Scientist: How does a nanobody grip a patch where valine, leucine and methionine mingle with polar and charged side chains? The target is an archaeal HypC/HybG/HupF family hydrogenase formation chaperone.

Target sequence: MCLAYPGKVVELKNKGAVALVDYGNQQREASNVLMHAKPGQWVLVQQKVIVQTLSKKEALESLDAWSEAAKEETKES

Starting nanobody: QVQLVESGGGLVQAGGSLRLSCAASGFTFPIYAAAWYRQAPGKEREWVAAILVAGGETKYADSVKGRFTISRDNAKNTVYLQMNSLKPEDTAVYYCYVYSDRDYWGQGTQVTVSA

This is the structural model for those sequences.
Amino acid sequence: MCLAYPGKVVELKNKGAVALVDYGNQQREASNVLMHAKPGQWVLVQQKVIVQTLSKKEALESLDAWSEAAKEETKES
Amino acid sequence: QVQLVESGGGLVQAGGSLRLSCAASGFTFPIYAAAWYRQAPGKEREWVAAILVAGGETKYADSVKGRFTISRDNAKNTVYLQMNSLKPEDTAVYYCYVYSDRDYWGQGTQVTVSA
């Protein structure tokens, strides 16, 4: 499993069955029927379904890893 | 046109079994997930079971684990809920749900479990 970019649930729709997930620069809907994530929780989404929730610590570590990868790409050239 | 057609509900004695079906048709986008919900009179709609289409992963509410099984027939584009060891507290209207380009709900089918 490669690293997925974490998103944060900002809103629930349709009695919690759909979540609006915020990735910082965009928001996308995802099905919430598997994990039942709540607003404020960090999540991973695959094929439009929330498949995992993350603790805040796990999410921040993932975001730091993505940020470090971005610095590595721009630093080289 | 998108349609979800539910069937299999009815009246059954406690300890009995029912199999609910939800036939999906008219979808132009992939179905990503399917689920069953239920709503008893005077209560909020509650989640019962879900199945992830891509990997077949399933999850169940604690109240139905070991008694209910969600499954899917890809060839018939149909979702099932096998309900065993039914209890009076399982009495509710059961709703089929699928997520595709958006969420879709079935009309509901009544399940009544008598003591």

Colleague: Burying nonpolar surface usually helps, but the shapes must match, and buried polar groups need hydrogen-bond partners in place of water. All the structures and binding effects here come from computation, not measurement. Numbering runs sequentially along each chain, with no antibody scheme. Mutations are always in the binder, and each round is compared with the reference, the best design so far.

Scientist: We begin with p.Ala54Pro/p.Tyr97Arg, in CDR2 and CDR3. Does the pair weaken the interaction?

Colleague: Yes, it is predicted to. Neither the starting design nor this variant settles into a reliable pose, so contacts can't explain why. Proline restricts the backbone and arginine adds charge, but their effects can't be separated.

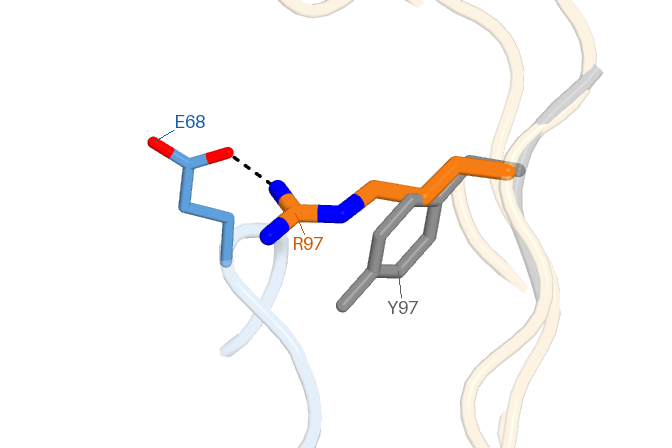
Binder p.Tyr97Arg near target Glu68, with the old binder laid onto the new pose; the old side chain is gray, the new one orange and target residues blue. Each close-up shows one of several predicted models, with close polar atoms joined by dashes; the text follows the consensus of the predictions, so the two can differ.

Scientist: Would you keep or drop p.Ala33Phe, in CDR1?

Colleague: Drop it; predicted binding suffers. The position of the binder is uncertain with either residue. A large, rigid ring may need more room than this spot offers, though that is a guess.

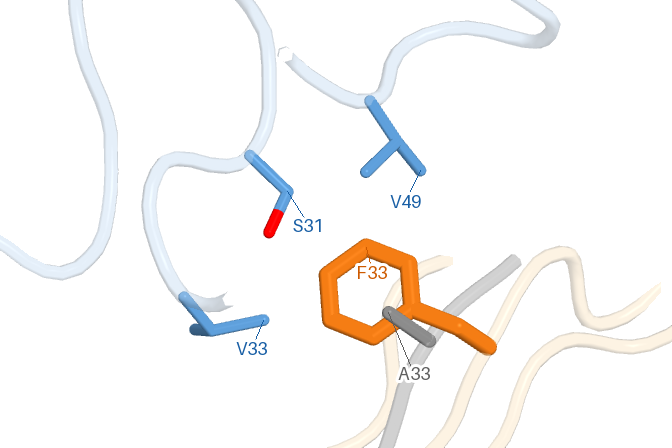
Binder p.Ala33Phe with target Ser31, Val33 and Val49.

Scientist: Assuming p.Tyr99Lys, in CDR3, were built, would it beat the reference?

Colleague: Probably not; it is expected to fall short. An aromatic ring gives way to a flexible, positively charged chain, and there is still no trustworthy pose to interpret.

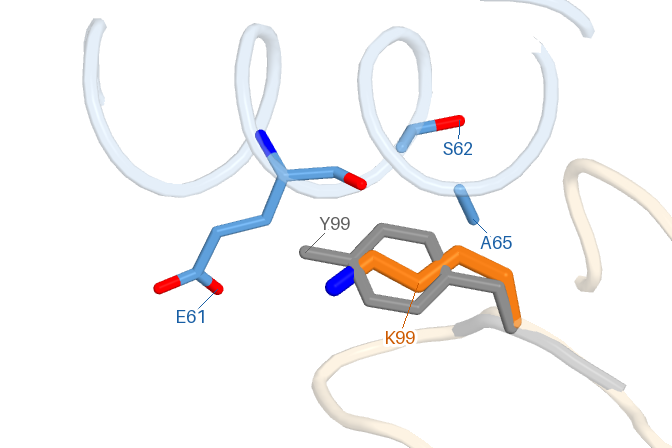
Binder p.Tyr99Lys with target Glu61, Ser62 and Ala65, the old binder laid onto the new pose.

Scientist: Does p.Glu57Ile, in CDR2, show enhanced affinity?

Colleague: No, predicted affinity is comparable. The glutamate version has no dependable pose, while the isoleucine just grazes target Leu34. That is apparently too little to matter, and the starting design remains the reference.

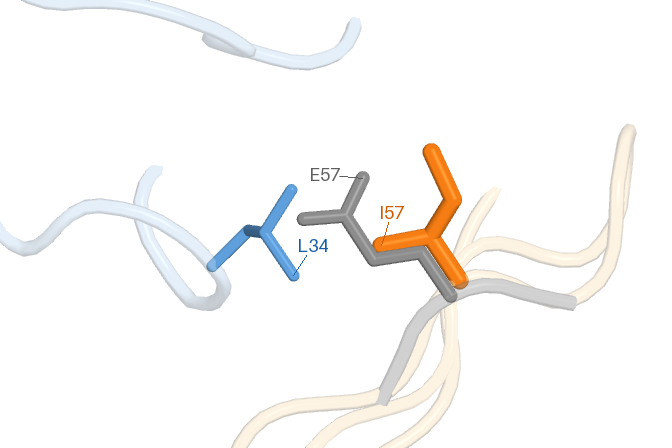
Binder p.Glu57Ile with target Leu34.

Scientist: Does p.Asp103Gln, in CDR3, weaken the interaction?

Colleague: Yes, the modelled interaction is weaker. Glutamine is longer than aspartate and lacks its charge, but with both poses uncertain I can't say which difference matters.

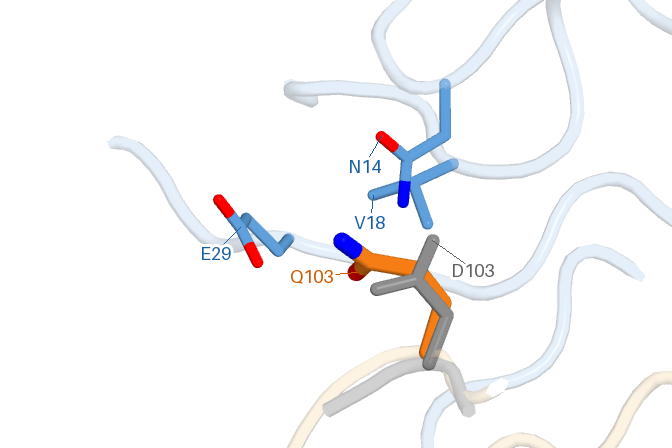
Binder p.Asp103Gln with target Asn14, Val18 and Glu29.

Scientist: What about p.Tyr99Arg: keep or drop?

Colleague: Drop it; computed binding suffers, and no clear pose emerges. Lysine and arginine both fare worse than tyrosine here, which suggests that a long cationic side chain is a poor substitute for the ring.

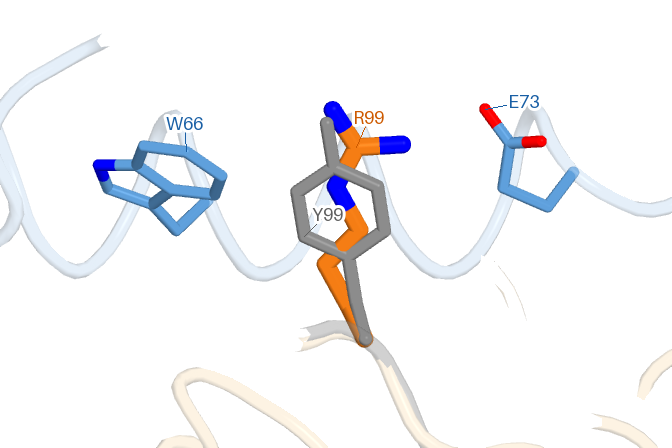
Binder p.Tyr99Arg with target Trp66 and Glu73, the old binder laid onto the new pose.

Scientist: If p.Glu57Leu were built, would it beat the reference?

Colleague: Most likely, yes, by the prediction. The design goes from an uncertain pose to one where binder Leu57 rests against target Leu34. Isoleucine is just as greasy but only brushes that residue, so shape probably matters: leucine branches farther from the backbone and may reach its partner more easily. This variant becomes the reference.

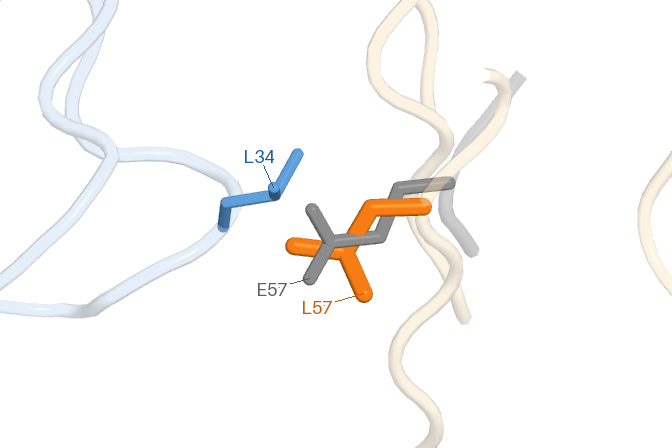
Binder p.Glu57Leu with target Leu34.

Scientist: Does p.Ala54Pro/p.Tyr99Phe enhance affinity over that new reference?

Colleague: No, predicted affinity is greatly diminished. In the reference, binder Ala54 lightly touches target Gln47, and binder Tyr99 lies against target Val18 and Ser31. The variant has no reliable pose. Proline could distort CDR2, or the tyrosine hydroxyl could be missed; the pair doesn't distinguish these.

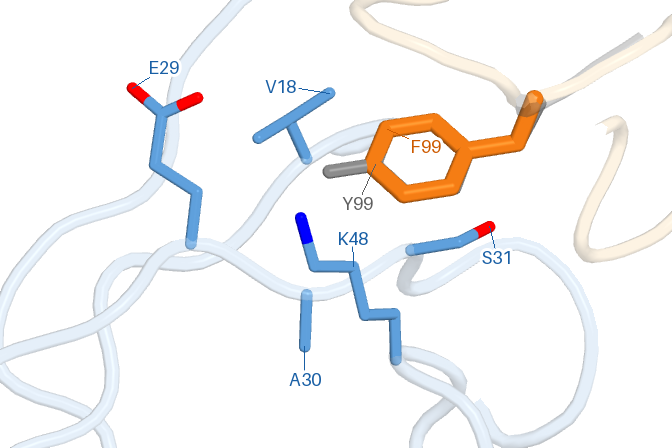
Binder p.Tyr99Phe with target Val18, Glu29, Ala30, Ser31 and Lys48.

Scientist: Does p.Ala33Val/p.Thr58Lys, in CDR1 and CDR2, weaken the interaction?

Colleague: No, the modelled interaction tightens. Alanine at binder position 33 meets only target Val49, whereas valine also reaches the target's own Val33. A modest increase in bulk seems to suit this nonpolar spot, where phenylalanine does poorly in the starting design. Binder position 58 makes no lasting contact with either residue, and binder Tyr97 loses its packing on target Ala17. This round alone can't assign the credit, and both mutations go into the reference.

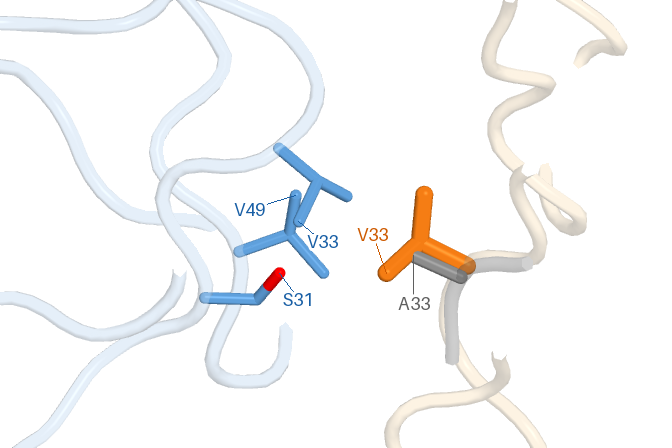
Binder p.Ala33Val with target Ser31, Val33 and Val49.

Scientist: Would you keep p.Tyr32Ile, in CDR1, or drop it?

Colleague: Drop it; predicted binding suffers badly. Binder Tyr32 leans on target Gln47 and Lys48, and with isoleucine the pose becomes uncertain. A branched, purely nonpolar side chain may be a poor match for that polar loop.

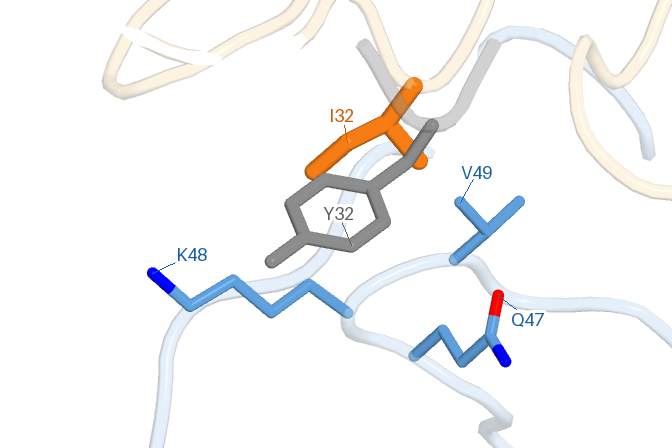
Binder p.Tyr32Ile with target Gln47, Lys48 and Val49.

Scientist: Suppose p.Tyr32Gly/p.Val33Ala were built. Would it outdo the reference?

Colleague: Probably not; it is expected to bind less well. Glycine gives up the tyrosine's contacts with target Gln47 and Lys48 and only skims target Val49. Alanine keeps target Val49 but loses target Val33. Elsewhere, binder Tyr37, Tyr97 and Tyr99 gain packing on target Val33, Ala17 and Ala30, respectively, which apparently doesn't make up for trimming CDR1.

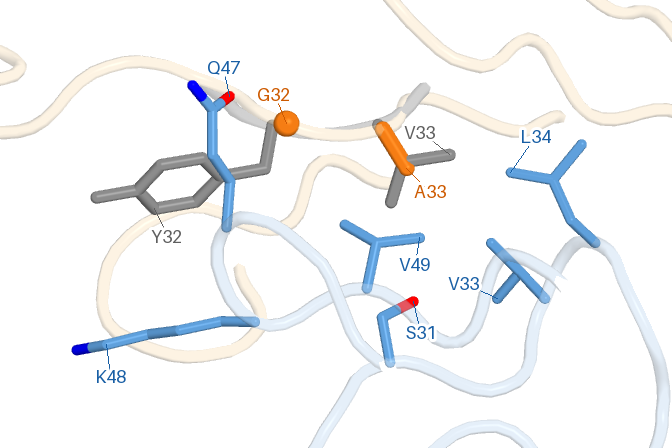
Binder p.Tyr32Gly/p.Val33Ala with target Ser31, Val33, Leu34, Gln47, Lys48 and Val49.

Scientist: Is affinity enhanced by p.Leu52Ile/p.Lys59Tyr, both in CDR2?

Colleague: No, computed affinity falls sharply. Binder Leu52 nestles against target Leu34, Val49 and Val51, and binder Lys59 also packs against that leucine. With both replaced, no convincing pose remains. Either change could disturb this hydrophobic cluster.

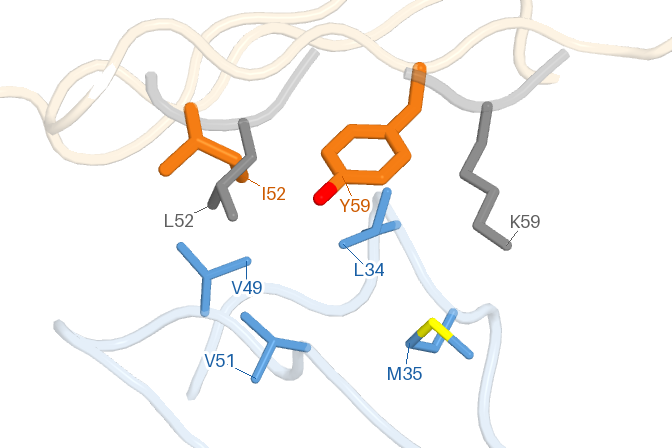
Binder p.Leu52Ile/p.Lys59Tyr with target Leu34, Met35, Val49 and Val51.

Scientist: Does p.Asp103Trp weaken the interaction?

Colleague: Yes, severely, according to the prediction. Binder Asp103 hydrogen-bonds to target Asn14, and with tryptophan the pose is no longer dependable. Glutamine also does worse here in the starting design, so I infer that a short, charged acceptor suits this spot better than a larger neutral side chain.

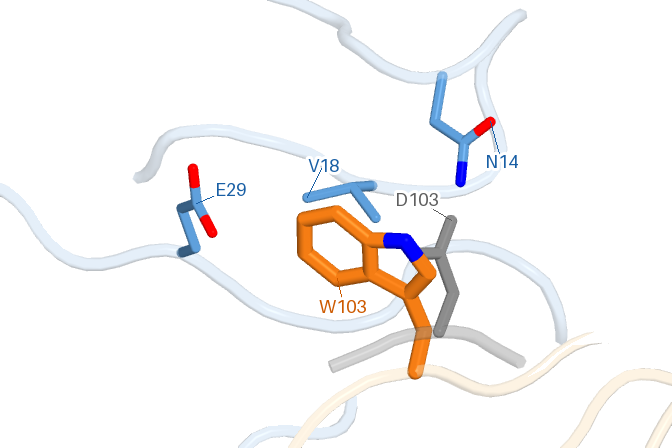
Binder p.Asp103Trp with target Asn14, Val18 and Glu29.

Scientist: And p.Leu52Ile by itself: keep or drop?

Colleague: Drop it; modelled binding is much worse. The leucine's fit against target Leu34, Val49 and Val51 gives way to an uncertain pose. The two residues are isomers, so the likely cause is branching next to the backbone. This mutation could account for the earlier pair's loss, leaving the effect of tyrosine at binder position 59 unknown.

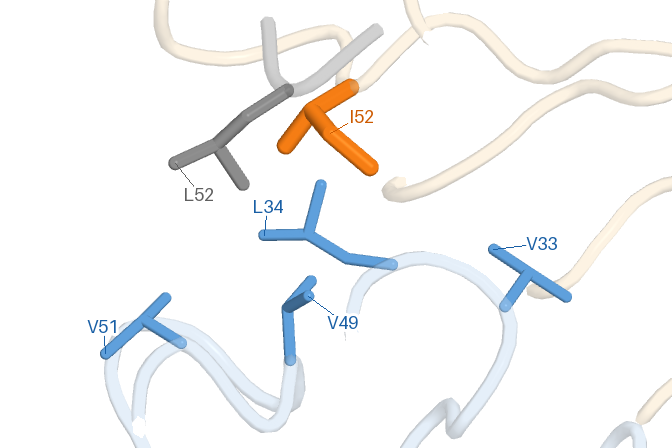
Binder p.Leu52Ile with target Val33, Leu34, Val49 and Val51.

Scientist: Assuming p.Val33Ala alone were built, would it beat the reference?

Colleague: Probably not; it is predicted to fall short. Alanine holds on to target Val49 but no longer reaches target Val33, although binder Tyr97 regains target Ala17. Since binder Lys58 stays in place, this isolates a benefit from the valine, probably through fuller packing. It also means the earlier loss with glycine at binder position 32 can't be pinned on the glycine.

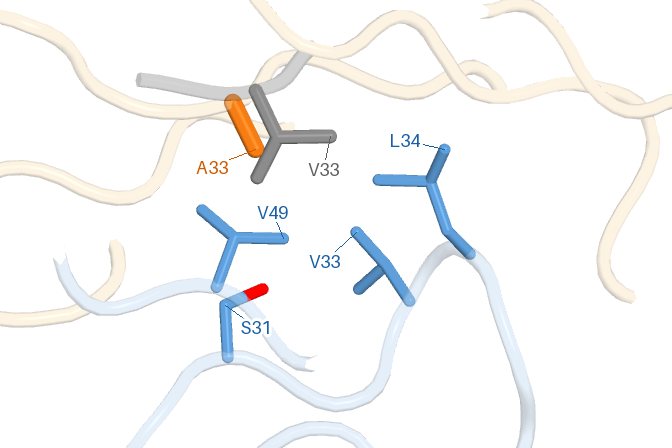
Binder p.Val33Ala with target Ser31, Val33, Leu34 and Val49.

Scientist: Does p.Lys59Leu show enhanced affinity?

Colleague: No, predicted affinity is far lower. The lysine packs against target Leu34, so leucine looks like a reasonable substitute, yet the variant has no well-defined pose. The contacts don't explain this. Perhaps lysine's flexible chain can lie along the target while its charged tip stays in water.

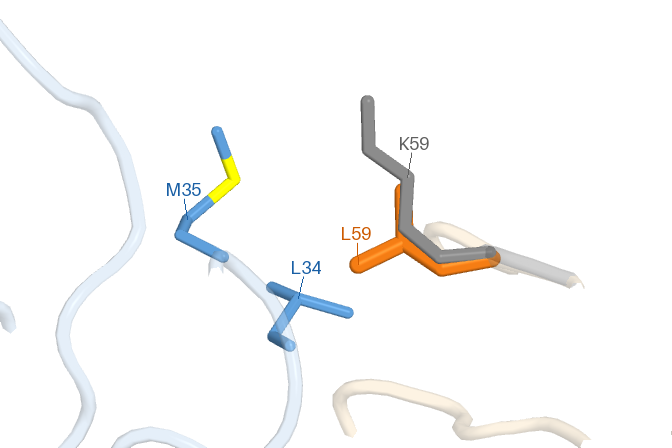
Binder p.Lys59Leu with target Leu34 and Met35, the variant laid onto the earlier design's pose.

Scientist: Does p.Tyr32Asn weaken the interaction?

Colleague: No, the modelled interaction tightens greatly. Tyrosine packs on target Gln47 and Lys48; asparagine lets go of Lys48, stays against Gln47 and hydrogen-bonds to its backbone. Binder Tyr97 now packs on target Ala17 and bonds to its backbone too, while binder Tyr37 meets target Val33. Binder Ala50 loses contact with target Leu34.

The small amide may both anchor CDR1 and let the binder sit better. Shrinking alone seems insufficient, since the glycine-containing pair gains similar packing without those hydrogen bonds, and isoleucine has no polar group to offer. This is the new reference.

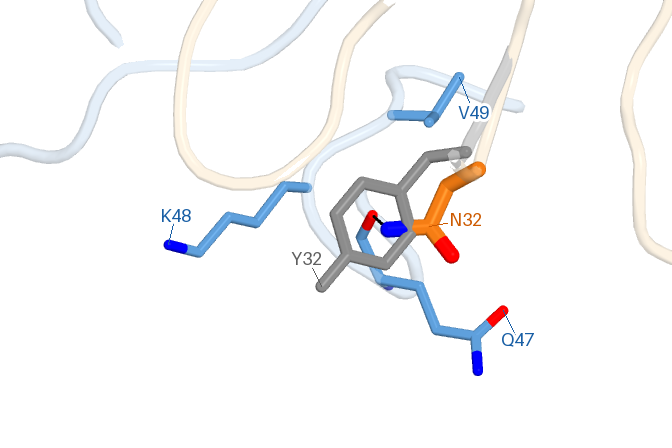
Binder p.Tyr32Asn with target Gln47, Lys48 and Val49.

Scientist: Would you keep or drop p.Ala50Pro/p.Tyr99Phe, in CDR2 and CDR3?

Colleague: Drop it; computed binding suffers heavily. In the reference, binder Ala50 touches target Val33, and binder Tyr99 spreads across target Val18, Ala30, Ser31 and Lys48. The variant can't be placed with confidence. Phenylalanine at binder position 99 only ever appears alongside a new proline, so the missing hydroxyl can't be singled out.

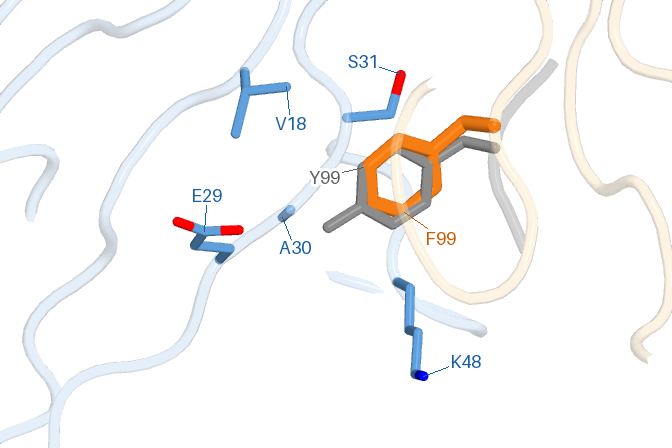
Binder p.Tyr99Phe with target Val18, Glu29, Ala30, Ser31 and Lys48.

Scientist: Which design comes out best overall?

Colleague: The one carrying p.Tyr32Asn/p.Ala33Val/p.Glu57Leu/p.Thr58Lys. It is predicted to bind far better than the start, with moderate confidence in the interface.

Final nanobody: QVQLVESGGGLVQAGGSLRLSCAASGFTFPINVAAWYRQAPGKEREWVAAILVAGGLKKYADSVKGRFTISRDNAKNTVYLQMNSLKPEDTAVYYCYVYSDRDYWGQGTQVTVSA

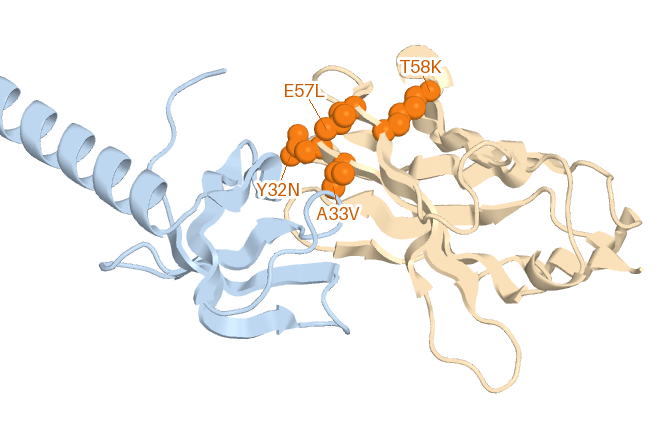
The whole final complex, with the target pale blue, the binder pale orange and side chains that differ from the start as orange spheres.

Scientist: So what does this target want from a binder?

Colleague: The predictions favor closely fitted nonpolar side chains over target Val33, Leu34, Val49 and Val51. That means valine at binder position 33 and leucine at 52, supported by binder Ala35, Tyr37, Ala50 and the chain of Lys59. Leucine at binder position 57 helps when introduced, though it isn't among the final contacts, and binder Lys58 has no demonstrated role.

Around that patch, they favor well-placed hydrogen bonds. Binder Asn32, Tyr97 and framework Trp47 bond to the backbone of target Gln47, Ala17 and Val33, respectively. Binder Tyr97 also bonds to target Ser31, and binder Asp103 to target Asn14. Binder Tyr99 and framework Trp105 add aromatic packing around target Val18 and Ala17.

On the binder, the predictions argue against isoleucine at 32 or 52, alanine or phenylalanine at 33, leucine at 59, lysine or arginine at 99, and glutamine or tryptophan at 103. Prolines in CDR2 are suspect, though never tested alone. Extra hydrophobicity appears to pay only where the shape fits.